The target is the Impact N-terminal domain-containing protein from Spiroplasma.

Target sequence: MIFLKILTDNKVFKEELTIKKSKFITYIAKIKCKSELEEFIKISTDKNATHNCYAFRYGDEKLTYGYNNDGEPNGTAGEPLLKLIEINELTNIIIFVKRYYGGIKLGTGGLQKAYSSVAIDLLKEVNLKKLEFLNLIEIEFKISDVKSIGLFLKNISKEIKYNYVDDKVFAKFKVDNIEKLEPIKNKINIIKKEQGYY

Starting nanobody, numbered sequentially along the chain: QVQLQESGGGLVQAGGSLRLSCAASGFTLSHYFTGWYRQAPGKEREFVAAILDETMIYYADSVKGRFTISRDNAKNTVYLQMNSLKPEDTAVYYCAALSPTPSSEPLYWGQGTQVTVSS

Predicted structure:
Amino acid sequence: MIFLKILTDNKVFKEELTIKKSKFITYIAKIKCKSELEEFIKISTDKNATHNCYAFRYGDEKLTYGYNNDGEPNGTAGEPLLKLIEINELTNIIIFVKRYYGGIKLGTGGLQKAYSSVAIDLLKEVNLKKLEFLNLIEIEFKISDVKSIGLFLKNISKEIKYNYVDDKVFAKFKVDNIEKLEPIKNKINIIKKEQGYY
Amino acid sequence: QVQLQESGGGLVQAGGSLRLSCAASGFTLSHYFTGWYRQAPGKEREFVAAILDETMIYYADSVKGRFTISRDNAKNTVYLQMNSLKPEDTAVYYCAALSPTPSSEPLYWGQGTQVTVSS
Repeated sequence: MIFLKILTDNKVFKEELTIKKSKFITYIAKIKCKSELEEFIKISTDKNATHNCYAFRYGDEKLTYGYNNDGEPNGTAGEPLLKLIEINELTNIIIFVKRYYGGIKLGTGGLQKAYSSVAIDLLKEVNLKKLEFLNLIEIEFKISDVKSIGLFLKNISKEIKYNYVDDKVFAKFKVDNIEKLEPIKNKINIIKKEQGYY
Repeated sequence: QVQLQESGGGLVQAGGSLRLSCAASGFTLSHYFTGWYRQAPGKEREFVAAILDETMIYYADSVKGRFTISRDNAKNTVYLQMNSLKPEDTAVYYCAALSPTPSSEPLYWGQGTQVTVSS
């Protein structure tokens, strides 16, 4: 059993703080795989920033994670950000922090505090849900059955997407146990079934 | 409710300039990467540029240095200034609101605006 949380929003959460004349811009965003991670890093890296630091974690049963201090001292930037991801039980997330140096050194403890405090405050604003192992199901049935099947599906799934083509209805939904479809199995064709974390 | 509406396309001579606009309704642009894709006849749709804020702007290599993306938050509008246009830039240009990155499936698409660059 895995116990992980994911962002529910697709927006990019952003906060900016100035500490000892250094400007820190923190971004928190959903990323789910290597290609999304690499693209987010590429887009977010600013050559004019003194440091482009980040931490990430994605996956479910197999977790992929990492960080980058981008020249900040070890333990002061990416590592604290990754610890925040771990402590908060998060996956499918990147925390990216740009620093524009303002001419006043913060020291190792001051840097660690600055990177951590900005990210901690922003994490209070995110919306999370528990990562669940579910079946993504698509079924096909006759339009004459749409009322009865529709009422049944509302009892077993929170969100159902319908598509109507001629005299057929297609419904896509998530359910924890495919055996819940047994009562309507003689009225439906299962077109697609995928298991995964959602 | 959510709508992206492009404007500013047209016919232009090679070396000329155009400014595309994309007005959004039903959501706030500054919370999402927003940008432009283009599709030339017989080709796949390709990424052009995206912006989240002034420090998070990204261009495809083929347009870097010639195109500039910008945004007006008060008007909830993103712009693409296209300079030094080439016949190869001829395409339908689509505005898009993106999930956190351009490699993700876009959340919303505009209907597109035609840009034609004559030699």

All structures and binding effects described here are computed predictions, not measurements.

## Trial 1: Pro100 and Thr101

In the binder's CDR3 loop, proline 100 changes to alanine and threonine 101 to valine. The proline rests against target Lys30, and the threonine against Glu39 and Phe40 on a target helix. Benchmarked against the starting sequence, the variant ranks higher for predicted binding and becomes the parent sequence. Ala100 now touches target Phe40, while Val101 keeps both helix contacts and adds Glu36. Small nonpolar side chains may suit this surface, though neither mutation is tested alone.

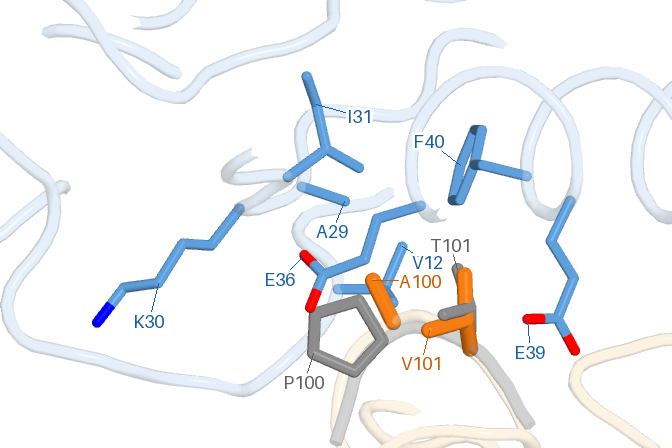
Proline 100 to alanine and threonine 101 to valine near target Lys30, Glu36, Glu39 and Phe40, with old side chains gray, new ones orange and target residues blue. Here and below, any dashes link polar atoms that lie close in one sampled model; a bond that most other predictions lack is treated as absent in the text.

## Trial 2: Asp53 and Leu98

Aspartate 53 to phenylalanine in CDR2 is paired with leucine 98 to threonine in CDR3. Asp53 forms a salt bridge with target Lys14 and a hydrogen bond to target Tyr27; Leu98 has no consistent target contact. Under these mutations, predicted binding is far worse, and the parent stays. The variant cannot be placed reliably on the target. Losing the aspartate's polar bonds is a likely cause, although position 98 could contribute.

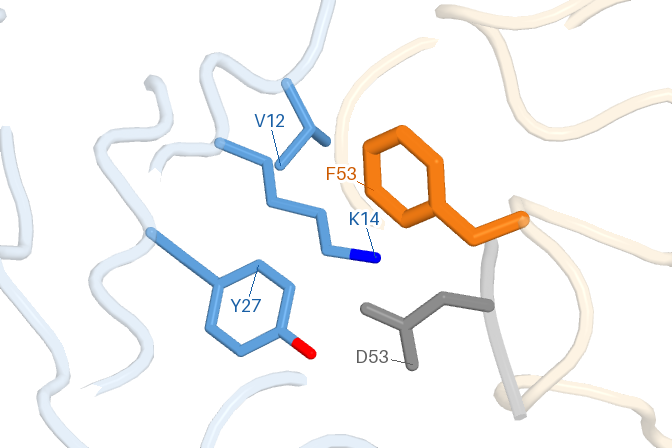
Aspartate 53 to phenylalanine near target Val12, Lys14 and Tyr27.

## Trial 3: Leu52

Leucine 52 to phenylalanine alters a CDR2 residue lying against target Val12 and Tyr27. With this mutation, predicted binding improves, and it is carried forward. Phe52 keeps both contacts and also reaches target Lys14. The broader ring probably covers this patch better, even though binder Met56 and Val101 lose touch with target Phe40.

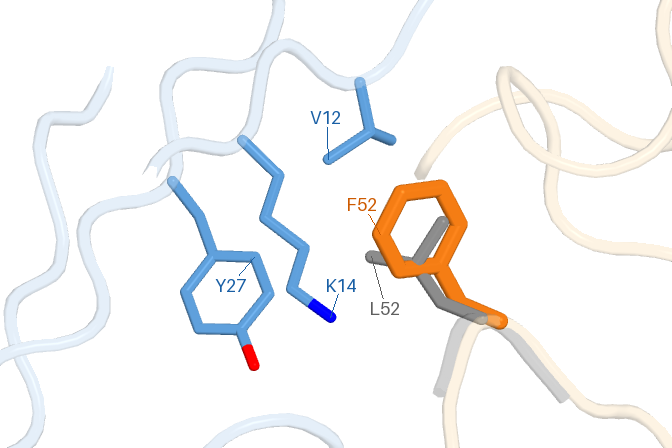
Leucine 52 to phenylalanine near target Val12, Lys14 and Tyr27.

## Trial 4: Met56

Methionine 56, which touches target Tyr27 and Ser44 from CDR2, changes to glutamine. Relative to the parent sequence, this makes the nanobody a much poorer predicted binder, and it is dropped. No dependable bound structure emerges. Glutamine is similar in length but polar, which suggests that methionine's hydrophobic character matters.

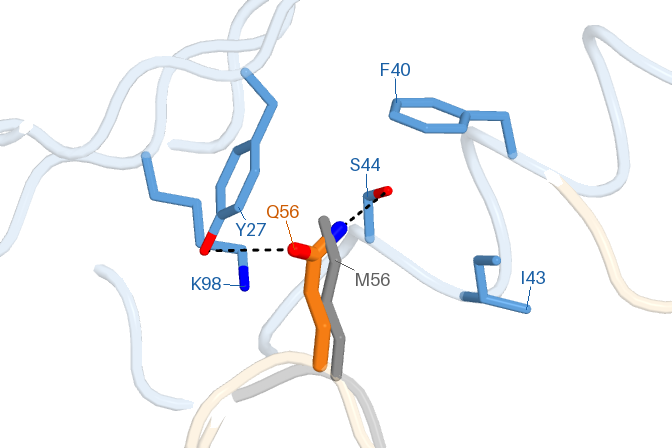
Methionine 56 to glutamine near target Tyr27, Phe40, Ile43 and Ser44.

## Trial 5: Thr55

Threonine 55 to valine alters a CDR2 residue that hydrogen-bonds to target Tyr27 and Lys98. Next to the parent sequence, the variant is predicted to bind worse and is set aside. Val55 rests against target Asp46 without either bond. Valine has nearly threonine's shape, so the missing hydroxyl is the likely explanation.

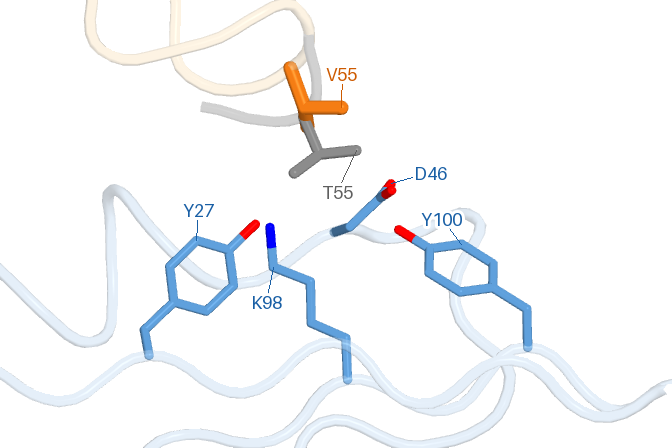
Threonine 55 to valine near target Tyr27, Asp46 and Lys98.

## Trial 6: Phe33

In CDR1, phenylalanine 33, which contacts target Val12 and Ile43, changes to leucine. The variant ranks above the parent sequence for predicted binding and replaces it. Leu33 keeps only the Ile43 contact, and binder Pro102 loses its own contact with that residue. However, binder Tyr58 gains packing and a hydrogen bond with target Lys42, and binder Ser99 bonds to the backbone of target Asn10. The smaller side chain may let the neighbouring loops settle more favorably.

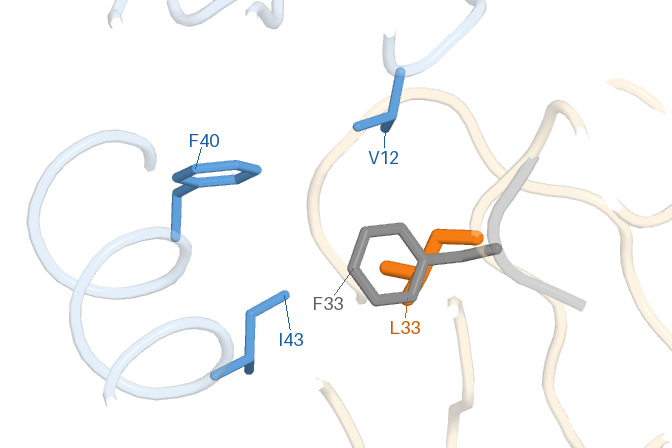
Phenylalanine 33 to leucine near target Val12, Phe40 and Ile43.

## Trial 7: Ser99

Serine 99 to glycine changes the CDR3 residue bonded to the backbone of target Asn10. Under this mutation, predicted binding is essentially unaffected, and the parent stays. Gly99 only grazes target Asn10 and Val12, while binder Pro102 regains target Ile43. The serine's hydrogen bond therefore seems dispensable.

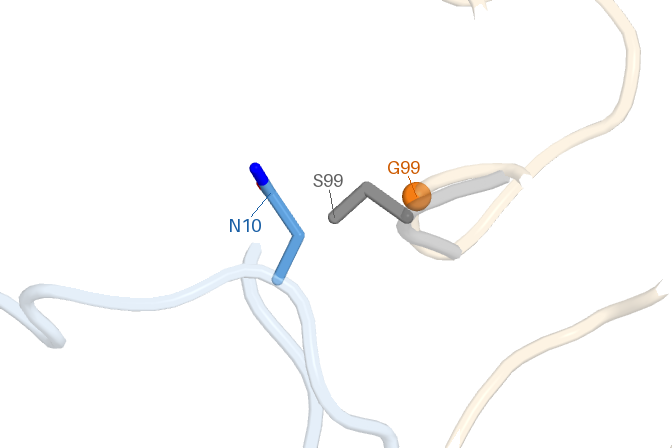
Serine 99 to glycine near target Asn10.

## Trial 8: Tyr58

Tyrosine 58 in CDR2 changes to isoleucine. The tyrosine lies against target Lys42 and Ile43 and hydrogen-bonds to the lysine. With isoleucine, predicted binding holds about steady, so Tyr58 remains. Ile58 touches only target Ile43, which binder Leu33 no longer reaches. A hydrophobic contact may be enough here.

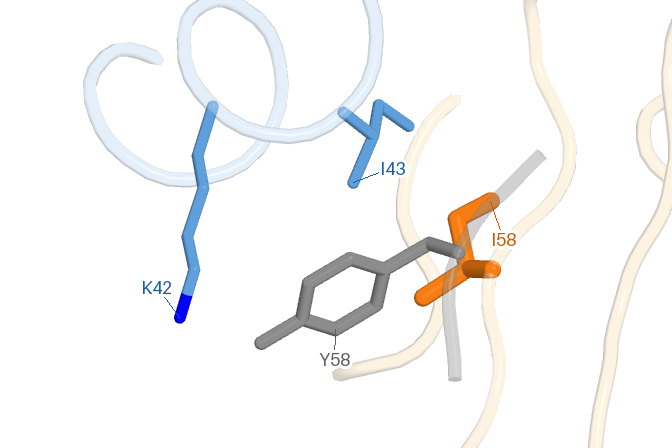
Tyrosine 58 to isoleucine near target Lys42 and Ile43.

## Trial 9: Phe52

Phenylalanine 52 to histidine swaps the ring covering target Val12, Lys14 and Tyr27. The result is a roughly equivalent predicted binder, and the parent is retained. His52 gives up Tyr27 but touches Val12 and Lys14 and hydrogen-bonds to the Val12 backbone. Binder Asp53 also gains packing against Lys14. Either flat ring appears to fit, with histidine perhaps trading some packing for a polar bond.

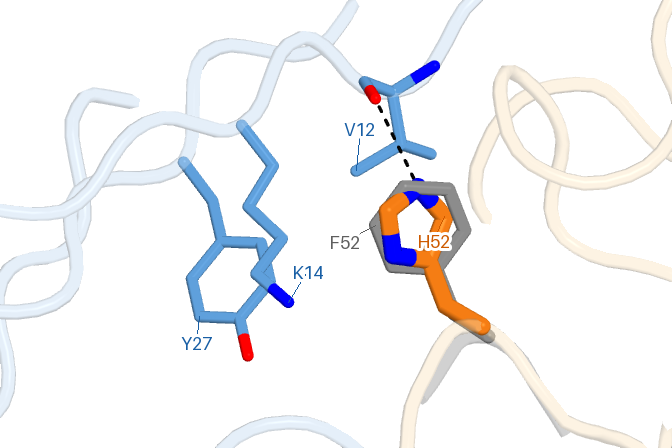
Phenylalanine 52 to histidine near target Val12, Lys14 and Tyr27.

## Trial 10: Tyr32

In CDR1, tyrosine 32, which leans on the target loop at Asn10 and Lys11, changes to glutamine. The variant is predicted to bind about as well as the parent sequence, which stays. Gln32 merely brushes Lys11, and binder His31 loses its Lys11 contact and backbone bond to target Val12. Gains elsewhere, including a backbone bond between binder Ala100 and target Asn10, may compensate.

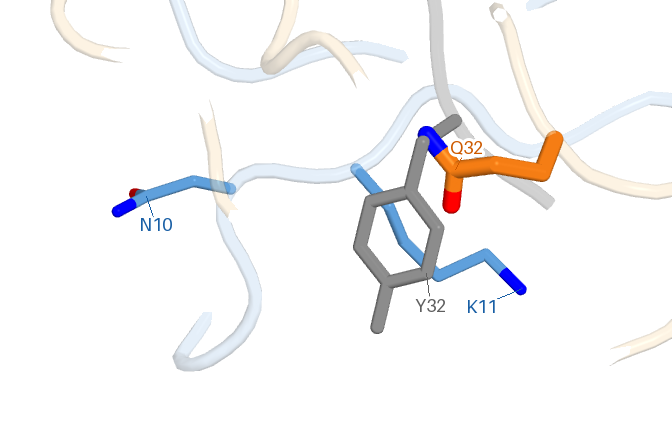
Tyrosine 32 to glutamine near target Asn10 and Lys11.

## Trial 11: Phe52 and Ile57

Phenylalanine 52 to glutamate comes with isoleucine 57 to leucine, both in CDR2. Phe52 covers target Val12, Lys14 and Tyr27, whereas Ile57 hardly reaches target Ile43. Benchmarked against the parent sequence, the variant ranks far lower for predicted binding and is discarded. Its placement on the target is uncertain. A charge on this largely nonpolar patch is plausibly costly despite the nearby lysine, but the two effects cannot be separated.

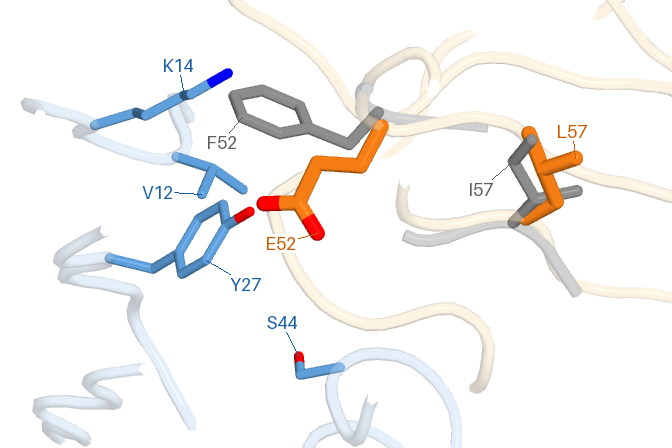
Phenylalanine 52 to glutamate and isoleucine 57 to leucine, overlaid on the parent's pose near target Val12, Lys14, Tyr27 and Ser44.

## Trial 12: Phe52 and Leu107

Phenylalanine 52 returns to leucine, and leucine 107 in CDR3 changes to aspartate. Phe52 contacts target Val12, Lys14 and Tyr27, and Leu107 contacts target Asn10. Under these mutations, predicted binding is worse, and neither is kept. Leu52 no longer reaches Lys14; Asp107 hydrogen-bonds to Asn10, which binder Tyr32 stops touching. Trial 3 suggests that losing the ring explains at least part of the decline.

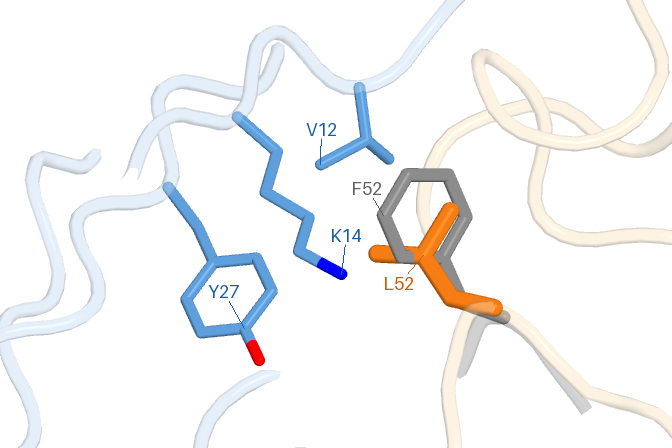
Phenylalanine 52 to leucine near target Val12, Lys14 and Tyr27.

## Trial 13: Tyr32 and Ser99

Tyrosine 32 to arginine is paired with serine 99 to aspartate. Tyr32 touches target Asn10 and Lys11, and Ser99 bonds to the Asn10 backbone. With this pair, predicted binding weakens sharply, and the parent stays. Arg32 only skims the loop, Asp99 touches Asn10 without the bond, and binder His31 loses its contacts. Similar losses are tolerated separately in trials 7 and 10, so contacts alone do not explain the drop. The new charges or the combined losses may be responsible.

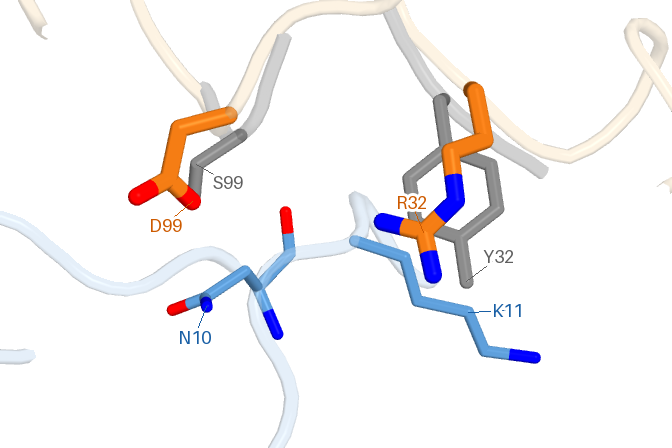
Tyrosine 32 to arginine and serine 99 to aspartate near target Asn10 and Lys11.

## Trial 14: Tyr32 and Leu33

Tyrosine 32 changes to histidine and leucine 33 to aspartate. The tyrosine sits against target Asn10 and Lys11, and the leucine against target Ile43. Relative to the parent sequence, the variant is a much poorer predicted binder and is dropped. No reliable complex is modelled. A carboxylate beside hydrophobic Ile43 is the likelier problem, since shedding its water is costly, but histidine may contribute.

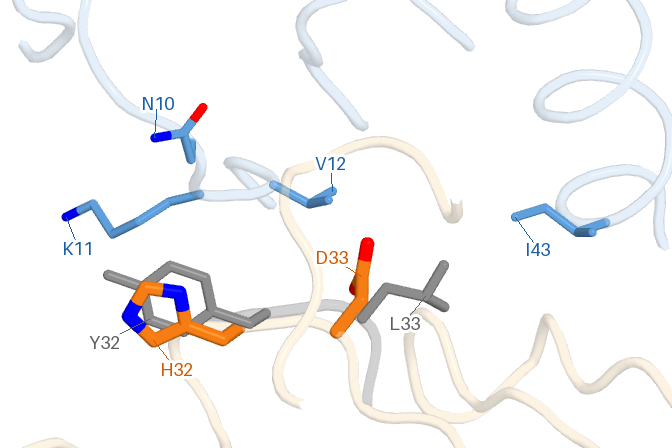
Tyrosine 32 to histidine and leucine 33 to aspartate, overlaid on the parent's pose near target Asn10, Lys11, Val12 and Ile43.

## Trial 15: Val101

Valine 101, which meets the target helix at Glu36, Glu39 and Phe40, changes to tyrosine. Next to the parent sequence, the variant is predicted to bind far worse, so valine remains. Tyr101 gains a hydrogen bond to Glu36 but loses Phe40, and binder Tyr32 loses target Asn10. The ring is probably too bulky to sit as valine does.

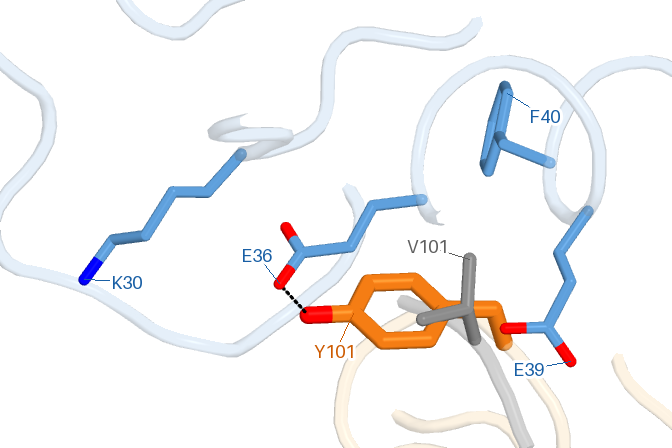
Valine 101 to tyrosine near target Lys30, Glu36, Glu39 and Phe40.

## Trial 16: Ala100 and Leu107

Alanine 100 to methionine accompanies leucine 107 to tyrosine. The alanine touches target Phe40, and the leucine target Asn10. The variant ranks far below the parent sequence for predicted binding and is not kept. Met100 additionally reaches target Val12 and Ala29, and Tyr107 hydrogen-bonds to Asn10, but binder Leu33 loses target Ile43. Crowding may outweigh the added contacts, though neither mutation can be singled out.

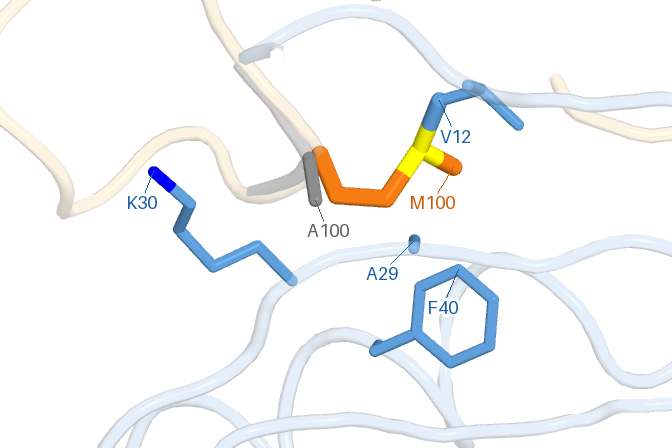
Alanine 100 to methionine near target Val12, Ala29, Lys30 and Phe40.

## Trial 17: Pro102

Proline 102 to glutamate alters a CDR3 residue resting on target Glu39. Under this mutation, predicted binding is far worse, and the parent stays. Glu102 gains a backbone hydrogen bond to Glu39 but brings the two negative charges close, and binder Leu33 loses target Ile43. Repulsion is a likely cause, perhaps alongside the loss of proline's rigidity.

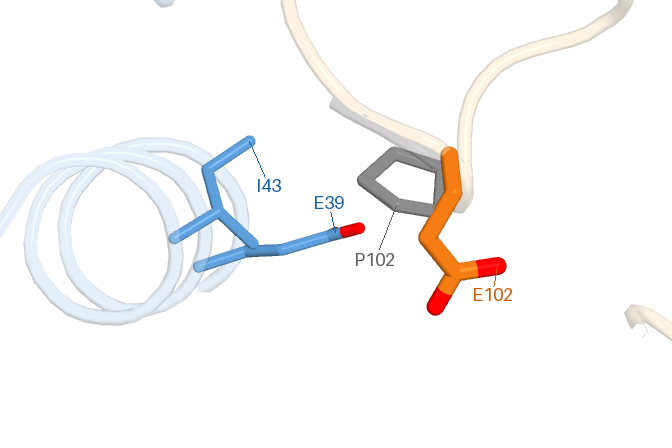
Proline 102 to glutamate near target Glu39 and Ile43.

## The best design and what the target favors

The best design combines phenylalanine 33 to leucine, leucine 52 to phenylalanine, proline 100 to alanine and threonine 101 to valine. It is predicted to bind far better than the start, with a confidently modelled interface.

Final sequence: QVQLQESGGGLVQAGGSLRLSCAASGFTLSHYLTGWYRQAPGKEREFVAAIFDETMIYYADSVKGRFTISRDNAKNTVYLQMNSLKPEDTAVYYCAALSAVPSSEPLYWGQGTQVTVSS

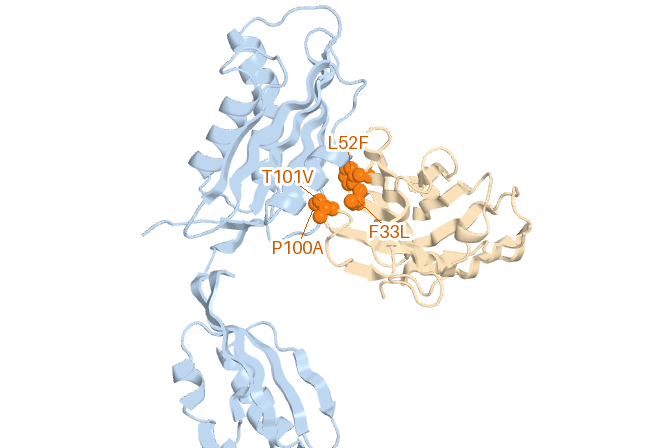
The final complex, with the target pale blue, the binder pale orange and side chains that differ from the start as orange spheres.

The predictions favor an interface carried mainly by CDR2 and CDR3. In CDR2, they favor a flat ring at 52 over target Val12 and Lys14, an aspartate at 53 paired with Lys14, a hydroxyl at 55 for target Tyr27 and Lys98, and hydrophobic methionine at 56. Against the target helix, they favor leucine over phenylalanine at binder position 33 and the compact run of Ala100, Val101 and Pro102, with Ser103 hydrogen-bonding to target Glu39.

Binder positions 32, 58 and 99 each tolerate an uncharged replacement. The predictions disfavor added bulk at 101 and negative charge beside target Glu39. With less certainty, because the mutations come in pairs, they also disfavor bulk at 100, acidic residues at 33 or 52, and charges at both 32 and 99.